# Walking a nanobody across an FHA domain

The target is the FHA domain-containing protein from uncultured *Parolsenella* sp.

Target sequence: MSPSCVRVSCGDMTVPMEVGKEGLVLGREPGCDVVIDHPEVAARHLVLLFRDGVLFAQGLGAANSVLVNGWVLAGLCPLRCGDVVEVRGAGVTIRPWPAAGGRG

Starting nanobody, numbered sequentially along the chain: QVQLQESGGGLVQAGGSLRLSCAASGNIGSFAQVGWYRQAPGKEREFVAAIYRRGRTSYADSVKGRFTISRDNAKNTVYLQMNSLKPEDTAVYYCASIFYSYWGQGTQVTVSS

Computed backbone of the complex, before any changes:
């Protein structure tokens, strides 16, 4: 299975998204790949990267603004199925999601 | 706030096609990422398709290859082309401004056997 996909949830909405080699930036700024217009979301808040078969998360905003499994994200953090990335105070979660059927 | 107007729903026989439209007015900034969700009787609302500002798209596995989402930026309208329709596609289809919590009123799609 490839962890190159994530599910992004905010409120009652969930959307699946592929994290390509260019990465996926989440933030308030209109140039982000995923735009969330919320006061607790920085202009560029975090980036998801898929490199060498591994999905990573890295915070781009204020320290302590991203949690992984309830712990403050520090540096470049590898993610696995079952992990929960949370944008603190914004009600946004990101979950690694294997592509259906494993076809990639 | 953005206002979303859905159209194009109806009754169609299995194997047929429909095109749904979602036109936006008002504060169009939140129309940058738009999706379609659907809810069948007795089931939870489920994701169908989404299109993002830079043209990236996402599809639920159950509709991939049959449904196509597209955007006309000049008209501030998003389309969902639904081909090879099955009775299982019967649902109320909702247009949504993803992550801005704005929803359309829903349009009924009924696919008869």
């Amino acid at each position: 299975m490839s962890p190159s996909c994530v599910r992004v949830s905010c409120g009652d909405m969930t959307v699946p998204m592929e994290v390509g080699k260019e990465g996926l930036v989440l933030g308030r700024e209109p140039g982000c790949d995923v735009v969330i217009d919320h006061p607790e979301v920085a202009a560029r808040h975090l980036v998801l990267l898929f490199r060498d078969g591994v999905l990573f998360a890295q915070g781009l905003g204020a320290a302590n603004s991203v949690l992984v499994n309830g712990w403050v994200l520090a540096g470049l953090c590898p993610l696995r199925c079952g992990d929960v990335v949370e944008v603190r105070g914004a009600g946004v979660t990101i979950r690694p999601w294997p592509a259906a059927g494993g076809r990639g | 706030q953005v206002q979303l107007q859905e159209s194009g729903g109806g009754l169609v026989q299995a194997g047929g096609s429909l095109r749904l439209s979602c036109a936006a007015s008002g504060n169009i900034g939140s129309f940058a990422q738009v999706g379609w969700y659907r809810q069948a009787p007795g089931k939870e609302r489920e994701f169908v398709a989404a299109i993002y500002r830079r043209g990236r798209t996402s599809y639920a596995d159950s509709v991939k290859g049959r449904f196509t989402i597209s955007r006309d930026n000049a008209k501030n309208t998003v389309y969902l082309q639904m081909n090879s329709l099955k009775p299982e596609d019967t649902a109320v289809y909702y247009c949504a401004s993803i992550f801005y919590s704005y929803w359309g009123q829903g349009t009924q799609v009924t696919v008869s056997s």

Every structure and every binding outcome described here was computed, not measured in a laboratory.

## Ile98 to Ser and Tyr100 to Asn

The first variant changed two CDR3 residues of the starting nanobody, the first parent sequence: isoleucine 98 to serine and tyrosine 100 to asparagine. It was predicted to bind much worse, so neither mutation was kept. In the parent, the binder's Ile98 lay against the target's Val15, and its Tyr100 rested on the target's Asp37. The variant's modelled placement was too uncertain to show what replaced those contacts. One likely factor is that serine is small and polar, a weak substitute for isoleucine beside a valine.

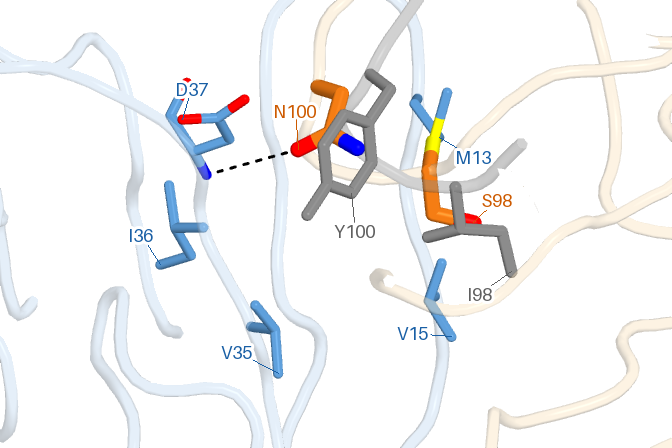
Ile98 to Ser and Tyr100 to Asn near the target's Met13, Val15, Val35, Ile36 and Asp37, with the old side chains gray, the new ones orange and the target's residues blue. These views use one predicted model apiece and draw its polar contacts as dashes; a bond that most other predictions lack is treated as absent in the text.

## Gly29 to Ser and Phe99 to Met

The next variant carried glycine 29 to serine in CDR1 and phenylalanine 99 to methionine in CDR3. Its predicted affinity was higher, and with both mutations it became the new parent sequence. Gly29 had made no steady contact, and Ser29 merely brushed the target's Asp37. Phe99 had sat among the target's Val8, Ser9, Cys10, Met13, Val15, Val34 and Ile36; Met99 kept Val8, Cys10, Val34 and Ile36 and added Val92. Elsewhere, the binder's Trp103 gained a hydrogen bond to the target's Asp12. Methionine is also hydrophobic, which probably let it stay in this greasy patch, though the two mutations cannot be judged separately.

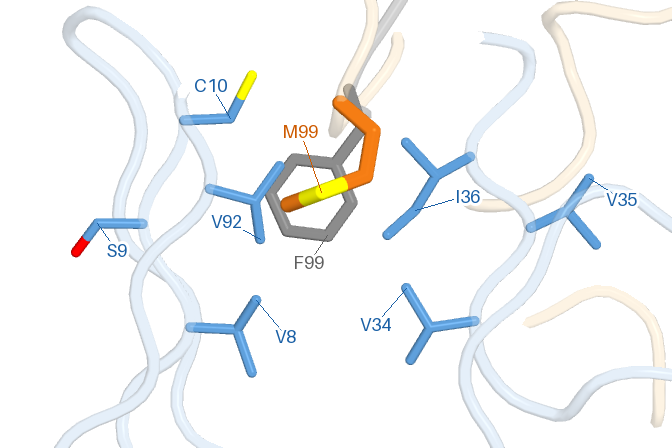
Phe99 to Met among the target's Val8, Ser9, Cys10, Val34, Val35, Ile36 and Val92.

## Ser29 to Asn and Ile98 to Tyr

Here serine 29 became asparagine and isoleucine 98 became tyrosine. The variant was predicted to bind much worse, and the parent sequence stood. The parent's Ser29 had touched the target's Asp37 only lightly, while Ile98 lay against the target's Val15. No reliable placement emerged for either new side chain, so the contacts cannot explain the drop. Tyrosine's polar hydroxyl may have been unwelcome where isoleucine had met a hydrophobic residue.

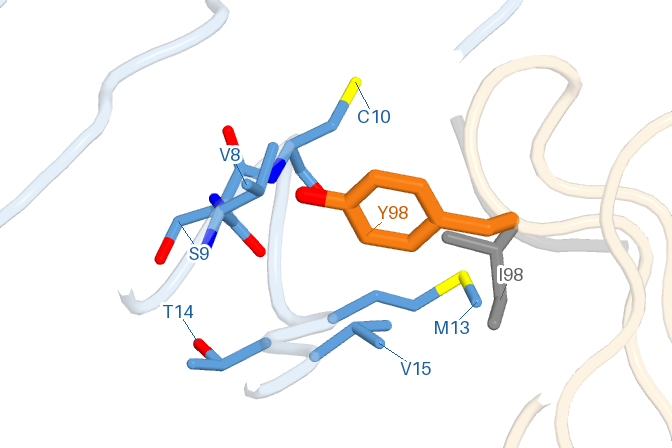
Ile98 to Tyr near the target's Val8, Ser9, Cys10, Met13, Thr14 and Val15.

## Arg53 to Tyr and Arg56 to Ser

This variant replaced two CDR2 arginines: arginine 53 to tyrosine and arginine 56 to serine. Predicted affinity was lower, and neither mutation was carried forward. Tyr53 still leaned on the target's Pro30, as Arg53 had. Arg56, however, had formed a salt bridge with the target's Asp33, hydrogen-bonded to the backbones of Glu18 and Gly23, and covered Leu24. Ser56 made no steady contact. The loss probably reflects serine's lack of both charge and reach, even though the binder's Ser29 gained a hydrogen bond to the target's Asp37.

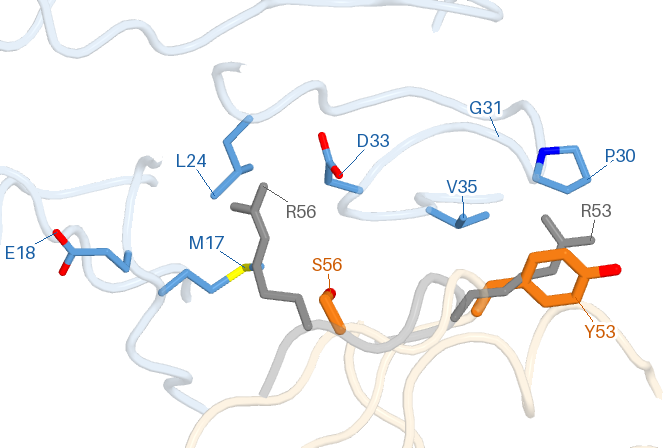
Arg53 to Tyr and Arg56 to Ser near the target's Met17, Glu18, Leu24, Pro30, Gly31, Asp33 and Val35.

## Arg53 to Trp and Tyr102 to Arg

Arginine 53 was next changed to tryptophan, together with tyrosine 102 to arginine in CDR3. The variant was predicted to bind much worse, leaving the parent sequence in place. Trp53 touched more of the target than Arg53 had, adding Gly31 and Val35 to Pro30. Residue 102 grazed the target's Met13 before and after. Meanwhile the binder's Ala32 lost its contact with the target's Val35, and Arg56 lost Leu24. Tryptophan's bulk may have disturbed these neighbors, but the contacts do not fully account for so large a drop.

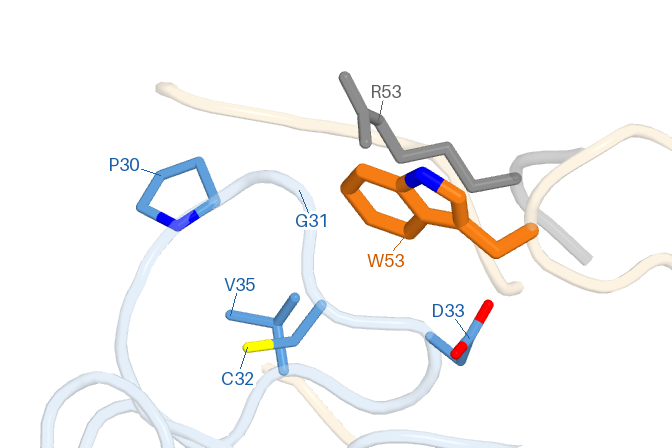
Arg53 to Trp near the target's Pro30, Gly31, Cys32, Asp33 and Val35, with the old binder laid onto the new pose.

## Ser58 to Val and Met99 to Trp

This variant combined serine 58 to valine in CDR2 with methionine 99 to tryptophan in CDR3. It was predicted to bind worse, and the parent sequence was retained. Ser58 had hydrogen-bonded to the backbone of the target's Pro16; Val58 instead lay against Pro16 and Met17. Trp99 reached Ser9 and Val15 on the target but gave up Val92. Valine's side chain cannot make a hydrogen bond, which may explain part of the decline; the share due to tryptophan is unknown.

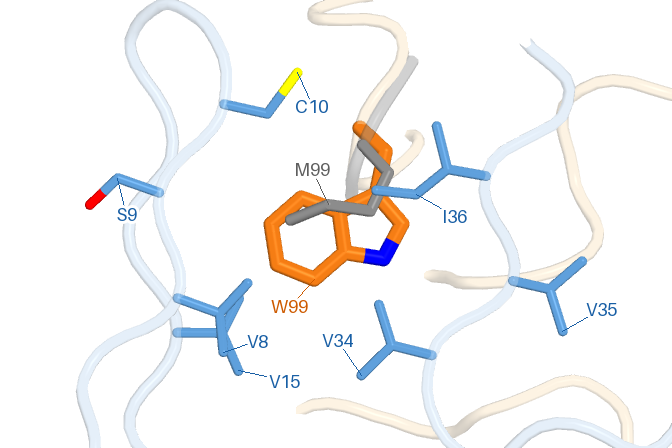
Met99 to Trp among the target's Val8, Ser9, Cys10, Val15, Val34, Val35 and Ile36.

## Ala32 to Ser, Gln33 to Leu and Arg56 to Met

Three mutations came together: alanine 32 to serine and glutamine 33 to leucine in CDR1, and arginine 56 to methionine in CDR2. Predicted affinity was essentially unchanged, and the parent sequence was kept. Ser32 held the contact with the target's Val35. Gln33 had hydrogen-bonded to Val35's backbone, whereas Leu33 turned to the target's Met17. Met56 only skimmed Asp33, giving up Arg56's salt bridge and hydrogen bonds. The binder's Arg53 now touched Asp33, and its Tyr100 hydrogen-bonded to Asp37; these gains may have offset the lost polar contacts.

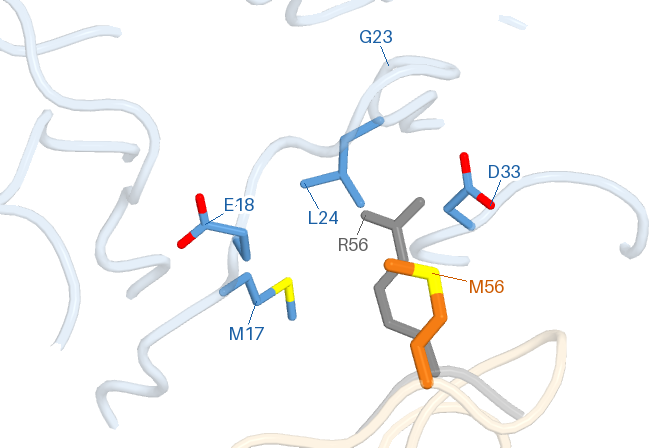
Arg56 to Met near the target's Met17, Glu18, Gly23, Leu24 and Asp33.

## Ser29 to Ile and Ser58 to Asp

Serine 29 was changed to isoleucine and serine 58 to aspartate. The variant was predicted to bind much worse, and the parent sequence remained. Ile29 found the target's Pro30 in place of a light touch on Asp37. Asp58 lost the hydrogen bond to Pro16's backbone and only grazed Pro16, Met17 and Glu18. The binder's Arg56 also lost its salt bridge with the target's Asp33. Placing a negative charge near the target's Glu18 was probably unfavorable.

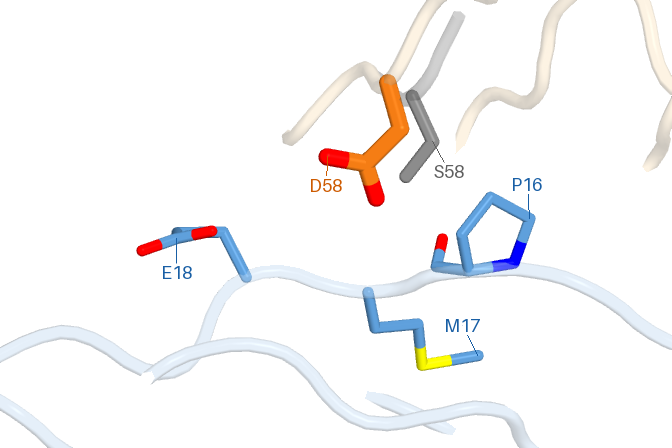
Ser58 to Asp near the target's Pro16, Met17 and Glu18.

## Arg53 to Asp and Arg56 to His

The two CDR2 arginines changed again, arginine 53 to aspartate and arginine 56 to histidine. Predicted affinity was lower, so the parent sequence stayed. Asp53 hydrogen-bonded to the backbone of the target's Gly31 and touched Val35, replacing Arg53's contact with Pro30. His56 kept a hydrogen bond to Asp33 but lost the salt bridge, the backbone hydrogen bonds to Glu18 and Gly23, and the contact with Leu24. Swapping a positive for a negative charge near the target's Asp33 was a likely penalty.

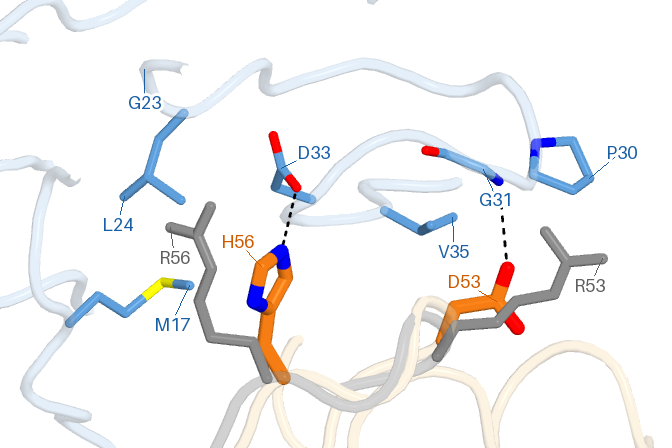
Arg53 to Asp and Arg56 to His near the target's Met17, Gly23, Leu24, Pro30, Gly31, Asp33 and Val35.

## Ile98 to Arg and Tyr102 to Ser

In CDR3, isoleucine 98 became arginine and tyrosine 102 became serine. The variant was predicted to bind worse and did not replace the parent sequence. The whole binder shifted in the model. Arg98 lay against the target's Val35 where Ile98 had met Val15, and Ser102 lost even the faint touch on Met13. The binder's Arg53 and Arg54 gained salt bridges with the target's Asp33 and Glu22, but Gln33 lost its hydrogen bond to Val35's backbone. A charged side chain probably suited the hydrophobic site at Val15 poorly.

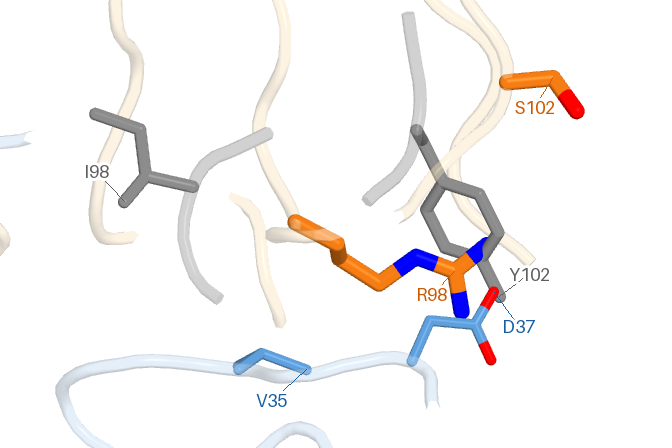
Ile98 to Arg and Tyr102 to Ser near the target's Val35 and Asp37, with the old binder laid onto the new pose.

## Ser58 to Gln and Tyr100 to Glu

This variant paired serine 58 to glutamine with tyrosine 100 to glutamate. It was predicted to bind much worse, and the parent sequence stood. Ser58 had hydrogen-bonded to the backbone of the target's Pro16, and Tyr100 had both touched Asp37 and hydrogen-bonded to its backbone. The variant's placement was not dependable enough to read new contacts. Repulsion between Glu100 and the target's Asp37, both acidic, is a plausible contributor.

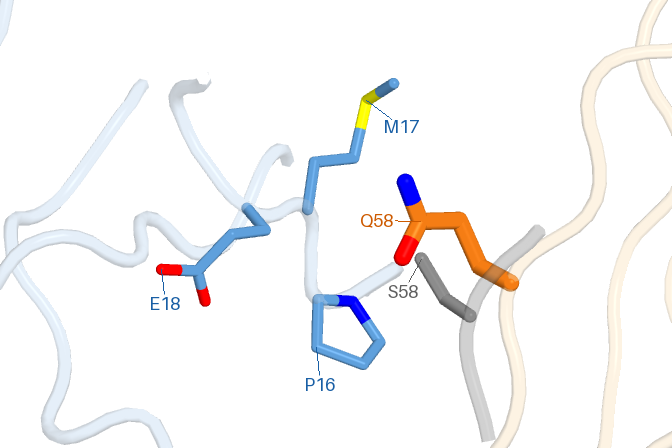
Ser58 to Gln near the target's Pro16, Met17 and Glu18.

## Gln33 to Asn, Arg53 to Gly and Ile98 to Phe

Three loops changed at once: glutamine 33 to asparagine in CDR1, arginine 53 to glycine in CDR2 and isoleucine 98 to phenylalanine in CDR3. The variant was predicted to bind much better, and all three mutations entered the new parent sequence. Asn33 kept the hydrogen bond to the backbone of the target's Val35. Gly53 gave up Pro30 but formed a backbone-to-backbone hydrogen bond with Asp33. Phe98 stayed against Val15, and the binder's Arg54 gained a salt bridge with the target's Glu22. That added charge pairing may have helped, but the gain cannot be assigned to any one mutation.

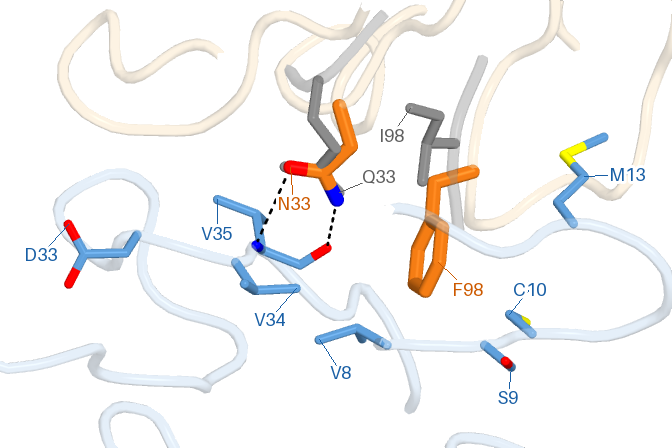
Gln33 to Asn and Ile98 to Phe near the target's Val8, Ser9, Cys10, Met13, Asp33, Val34 and Val35.

## Tyr52 to Phe, Arg54 to Glu and Tyr102 to Ser

Tyrosine 52 was changed to phenylalanine and arginine 54 to glutamate, both in CDR2, with tyrosine 102 to serine in CDR3. The variant was predicted to bind much worse, and the parent sequence was unchanged. Phe52 kept the target's Met17 and added Val15, while Ser102 brushed Met13 much as Tyr102 had. Arg54 had bridged the target's Glu22 and Asp33; Glu54 merely grazed Gly31. Reversing the charge beside two acidic residues is the likeliest cause.

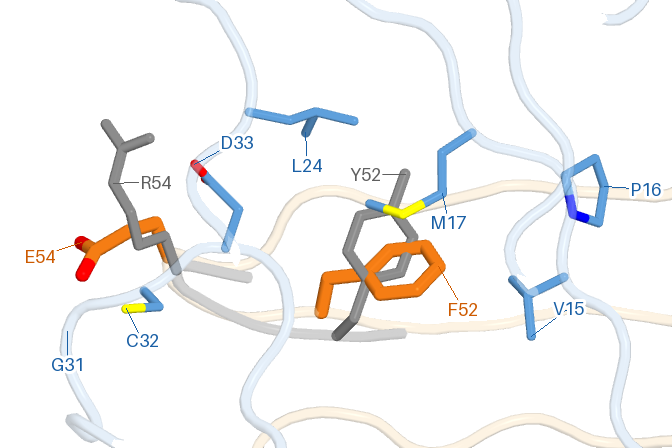
Tyr52 to Phe and Arg54 to Glu near the target's Val15, Pro16, Met17, Leu24, Gly31, Cys32 and Asp33.

## Tyr52 to Met, Arg56 to Asn and Ser58 to Leu

Three CDR2 mutations followed: tyrosine 52 to methionine, arginine 56 to asparagine and serine 58 to leucine. Binding was predicted to be much worse, and none was retained. Met52 kept the target's Met17 and added Val15 and Val34. Asn56 only skimmed Met17 and Asp33, losing Arg56's salt bridge and backbone hydrogen bonds. Leu58 touched Met17 but lost Ser58's hydrogen bond to Pro16's backbone. The added hydrophobic contact probably did not repay the lost polar bonds.

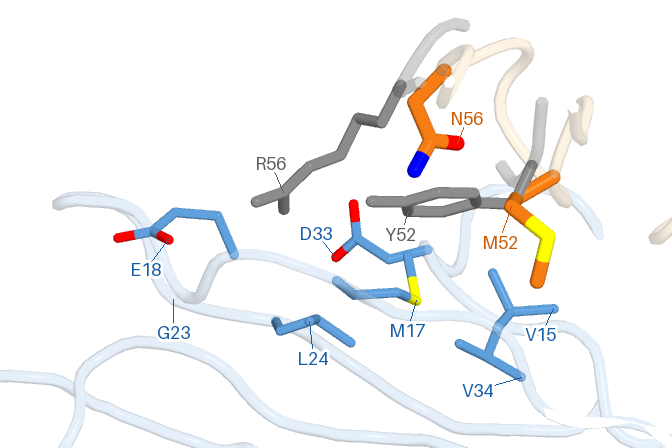
Tyr52 to Met and Arg56 to Asn near the target's Val15, Met17, Glu18, Gly23, Leu24, Asp33 and Val34.

## Met99 to Ile and Tyr100 to Thr

Neighboring CDR3 residues changed here, methionine 99 to isoleucine and tyrosine 100 to threonine. Predicted affinity was higher, and both mutations joined the parent sequence. In the preceding parent, Met99 had touched the target's Cys10; Ile99 instead lay against Val34 and Ile36. Tyr100 had barely met Asp37, and Thr100 made no steady contact. The improvement may come from isoleucine's match with two hydrophobic residues, though threonine's effect was not isolated.

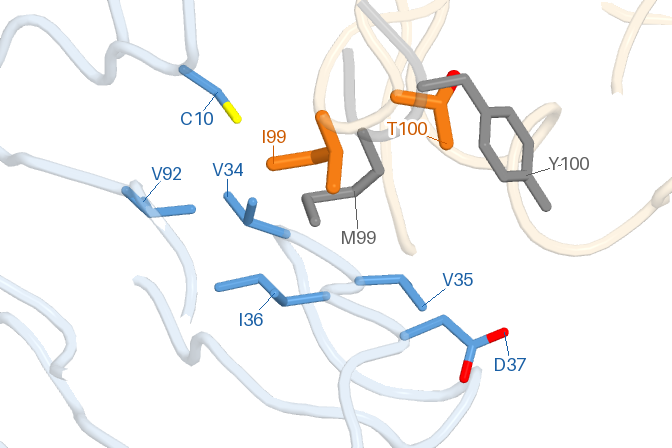
Met99 to Ile and Tyr100 to Thr near the target's Cys10, Val34, Val35, Ile36, Asp37 and Val92.

## Phe98 to Met and Tyr102 to Phe

Phenylalanine 98 became methionine and tyrosine 102 became phenylalanine. The variant was predicted to bind worse, so the parent sequence held. Met98 touched the same target residues as Phe98, namely Met13, Val15 and Met17, and Phe102 still only grazed Met13. The binder's Ala50 lost Val15, while its Trp103 gained a hydrogen bond to Asp12. These mixed changes do not explain the decline.

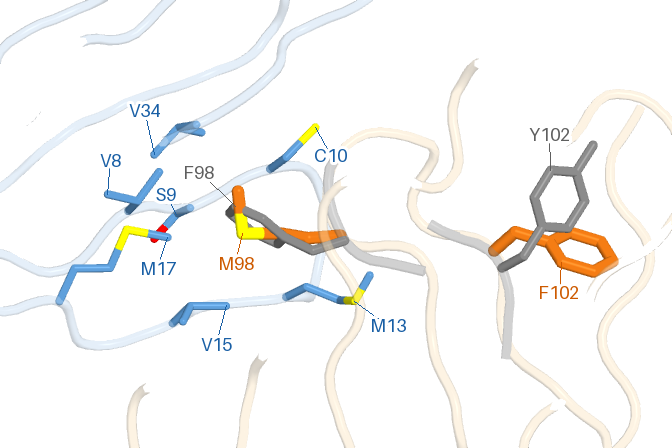
Phe98 to Met and Tyr102 to Phe near the target's Val8, Ser9, Cys10, Met13, Val15, Met17 and Val34.

## Arg56 to His and Ile99 to Gly

Arginine 56 was changed to histidine alongside isoleucine 99 to glycine. Predicted affinity was about the same, and the parent sequence was kept. His56 retained a hydrogen bond to the target's Asp33 but lost the salt bridge and the bonds to the backbones of Glu18 and Gly23. Gly99 lost Ile99's contacts with Val34 and Ile36, yet formed a backbone-to-backbone hydrogen bond with Cys10. The new polar contact may have partly compensated for the missing side chain.

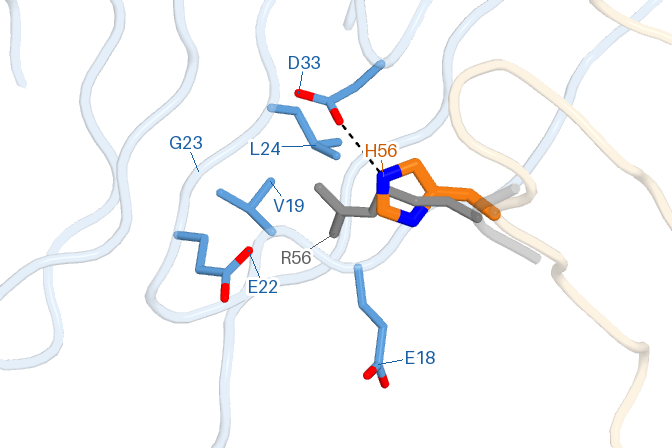
Arg56 to His near the target's Glu18, Val19, Glu22, Gly23, Leu24 and Asp33.

## Tyr52 to Asp and Arg54 to Phe

The last variant changed tyrosine 52 to aspartate and arginine 54 to phenylalanine. It was predicted to bind much worse, and the parent sequence was not replaced. Tyr52 had lain against the target's Met17, while Arg54 had bridged Glu22 and Asp33 and touched Gly31. The new placement was too uncertain to interpret. Still, phenylalanine cannot replace arginine's positive charge, a likely part of the loss.

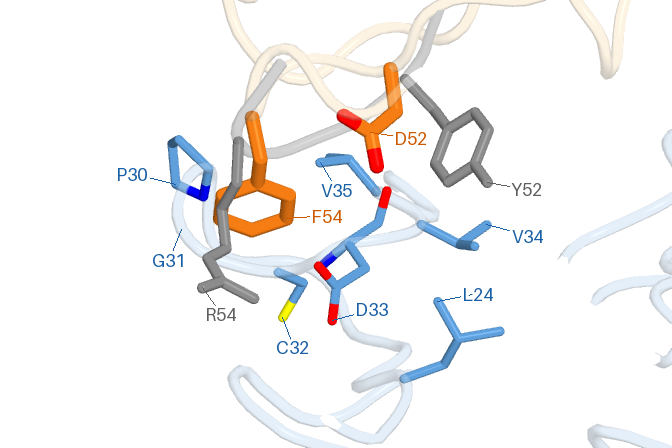
Tyr52 to Asp and Arg54 to Phe near the target's Leu24, Pro30, Gly31, Cys32, Asp33, Val34 and Val35, with the variant laid onto the earlier design's pose.

## The best predicted design

The best design overall was the parent sequence that gained Ile99 and Thr100. It differs from the start at six positions, Ser29, Asn33, Gly53, Phe98, Ile99 and Thr100, and is predicted to bind much better.

Final nanobody: QVQLQESGGGLVQAGGSLRLSCAASGNISSFANVGWYRQAPGKEREFVAAIYGRGRTSYADSVKGRFTISRDNAKNTVYLQMNSLKPEDTAVYYCASFITSYWGQGTQVTVSS

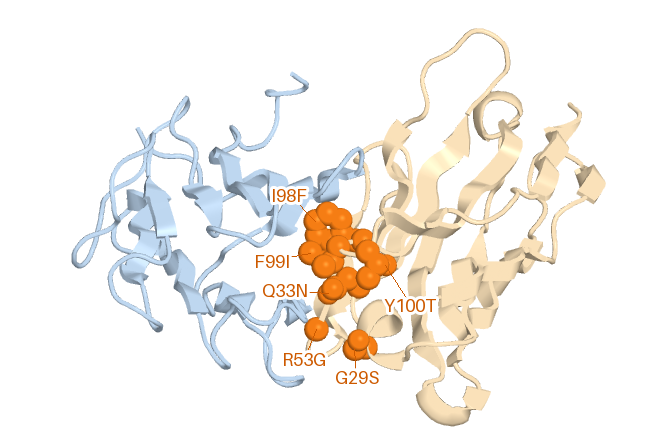
The whole final complex, with the target pale blue, the binder pale orange and the side chains that differ from the start shown as orange spheres.

## What this target wants from a binder

Every variant combined mutations, so these lessons are what the predictions favor, not isolated effects.

The target offers a hydrophobic surface beside an acidic edge. At binder position 98, facing the target's Val15, the predictions favor a hydrophobic side chain, with phenylalanine in the best design. Serine, tyrosine, arginine and methionine all appeared in variants that fared worse. Position 99 favors a moderately sized hydrophobic residue near the target's Val34 and Ile36. Isoleucine is the current choice and tryptophan looked too large, but glycine's near-neutral result shows that the side chain may not be essential.

Along the acidic edge, Arg54 is the clearest charged position: it pairs with the target's Glu22 and Asp33, and both variants that removed it were predicted to bind much worse. Arg56 also reaches Asp33, but is less strict, since methionine and histidine each appeared in a variant with nearly unchanged predicted affinity. At position 53, glycine belongs to the best design, while tyrosine, tryptophan and aspartate came with losses.

Small, polar Ser58 is worth keeping for its hydrogen bond to Pro16's backbone; valine, aspartate, glutamine and leucine all accompanied declines. Tyr52, against Met17, is also best left alone, although its replacements always had disruptive company. Asn33 supplies a hydrogen bond to Val35's backbone. Near Asp37, serine at 29 and threonine at 100 are favored, and an acidic residue at 100 is a poor bet.

Above all, avoid negative charge facing the target's acidic residues, and do not trade established polar bonds for extra hydrophobic contact alone.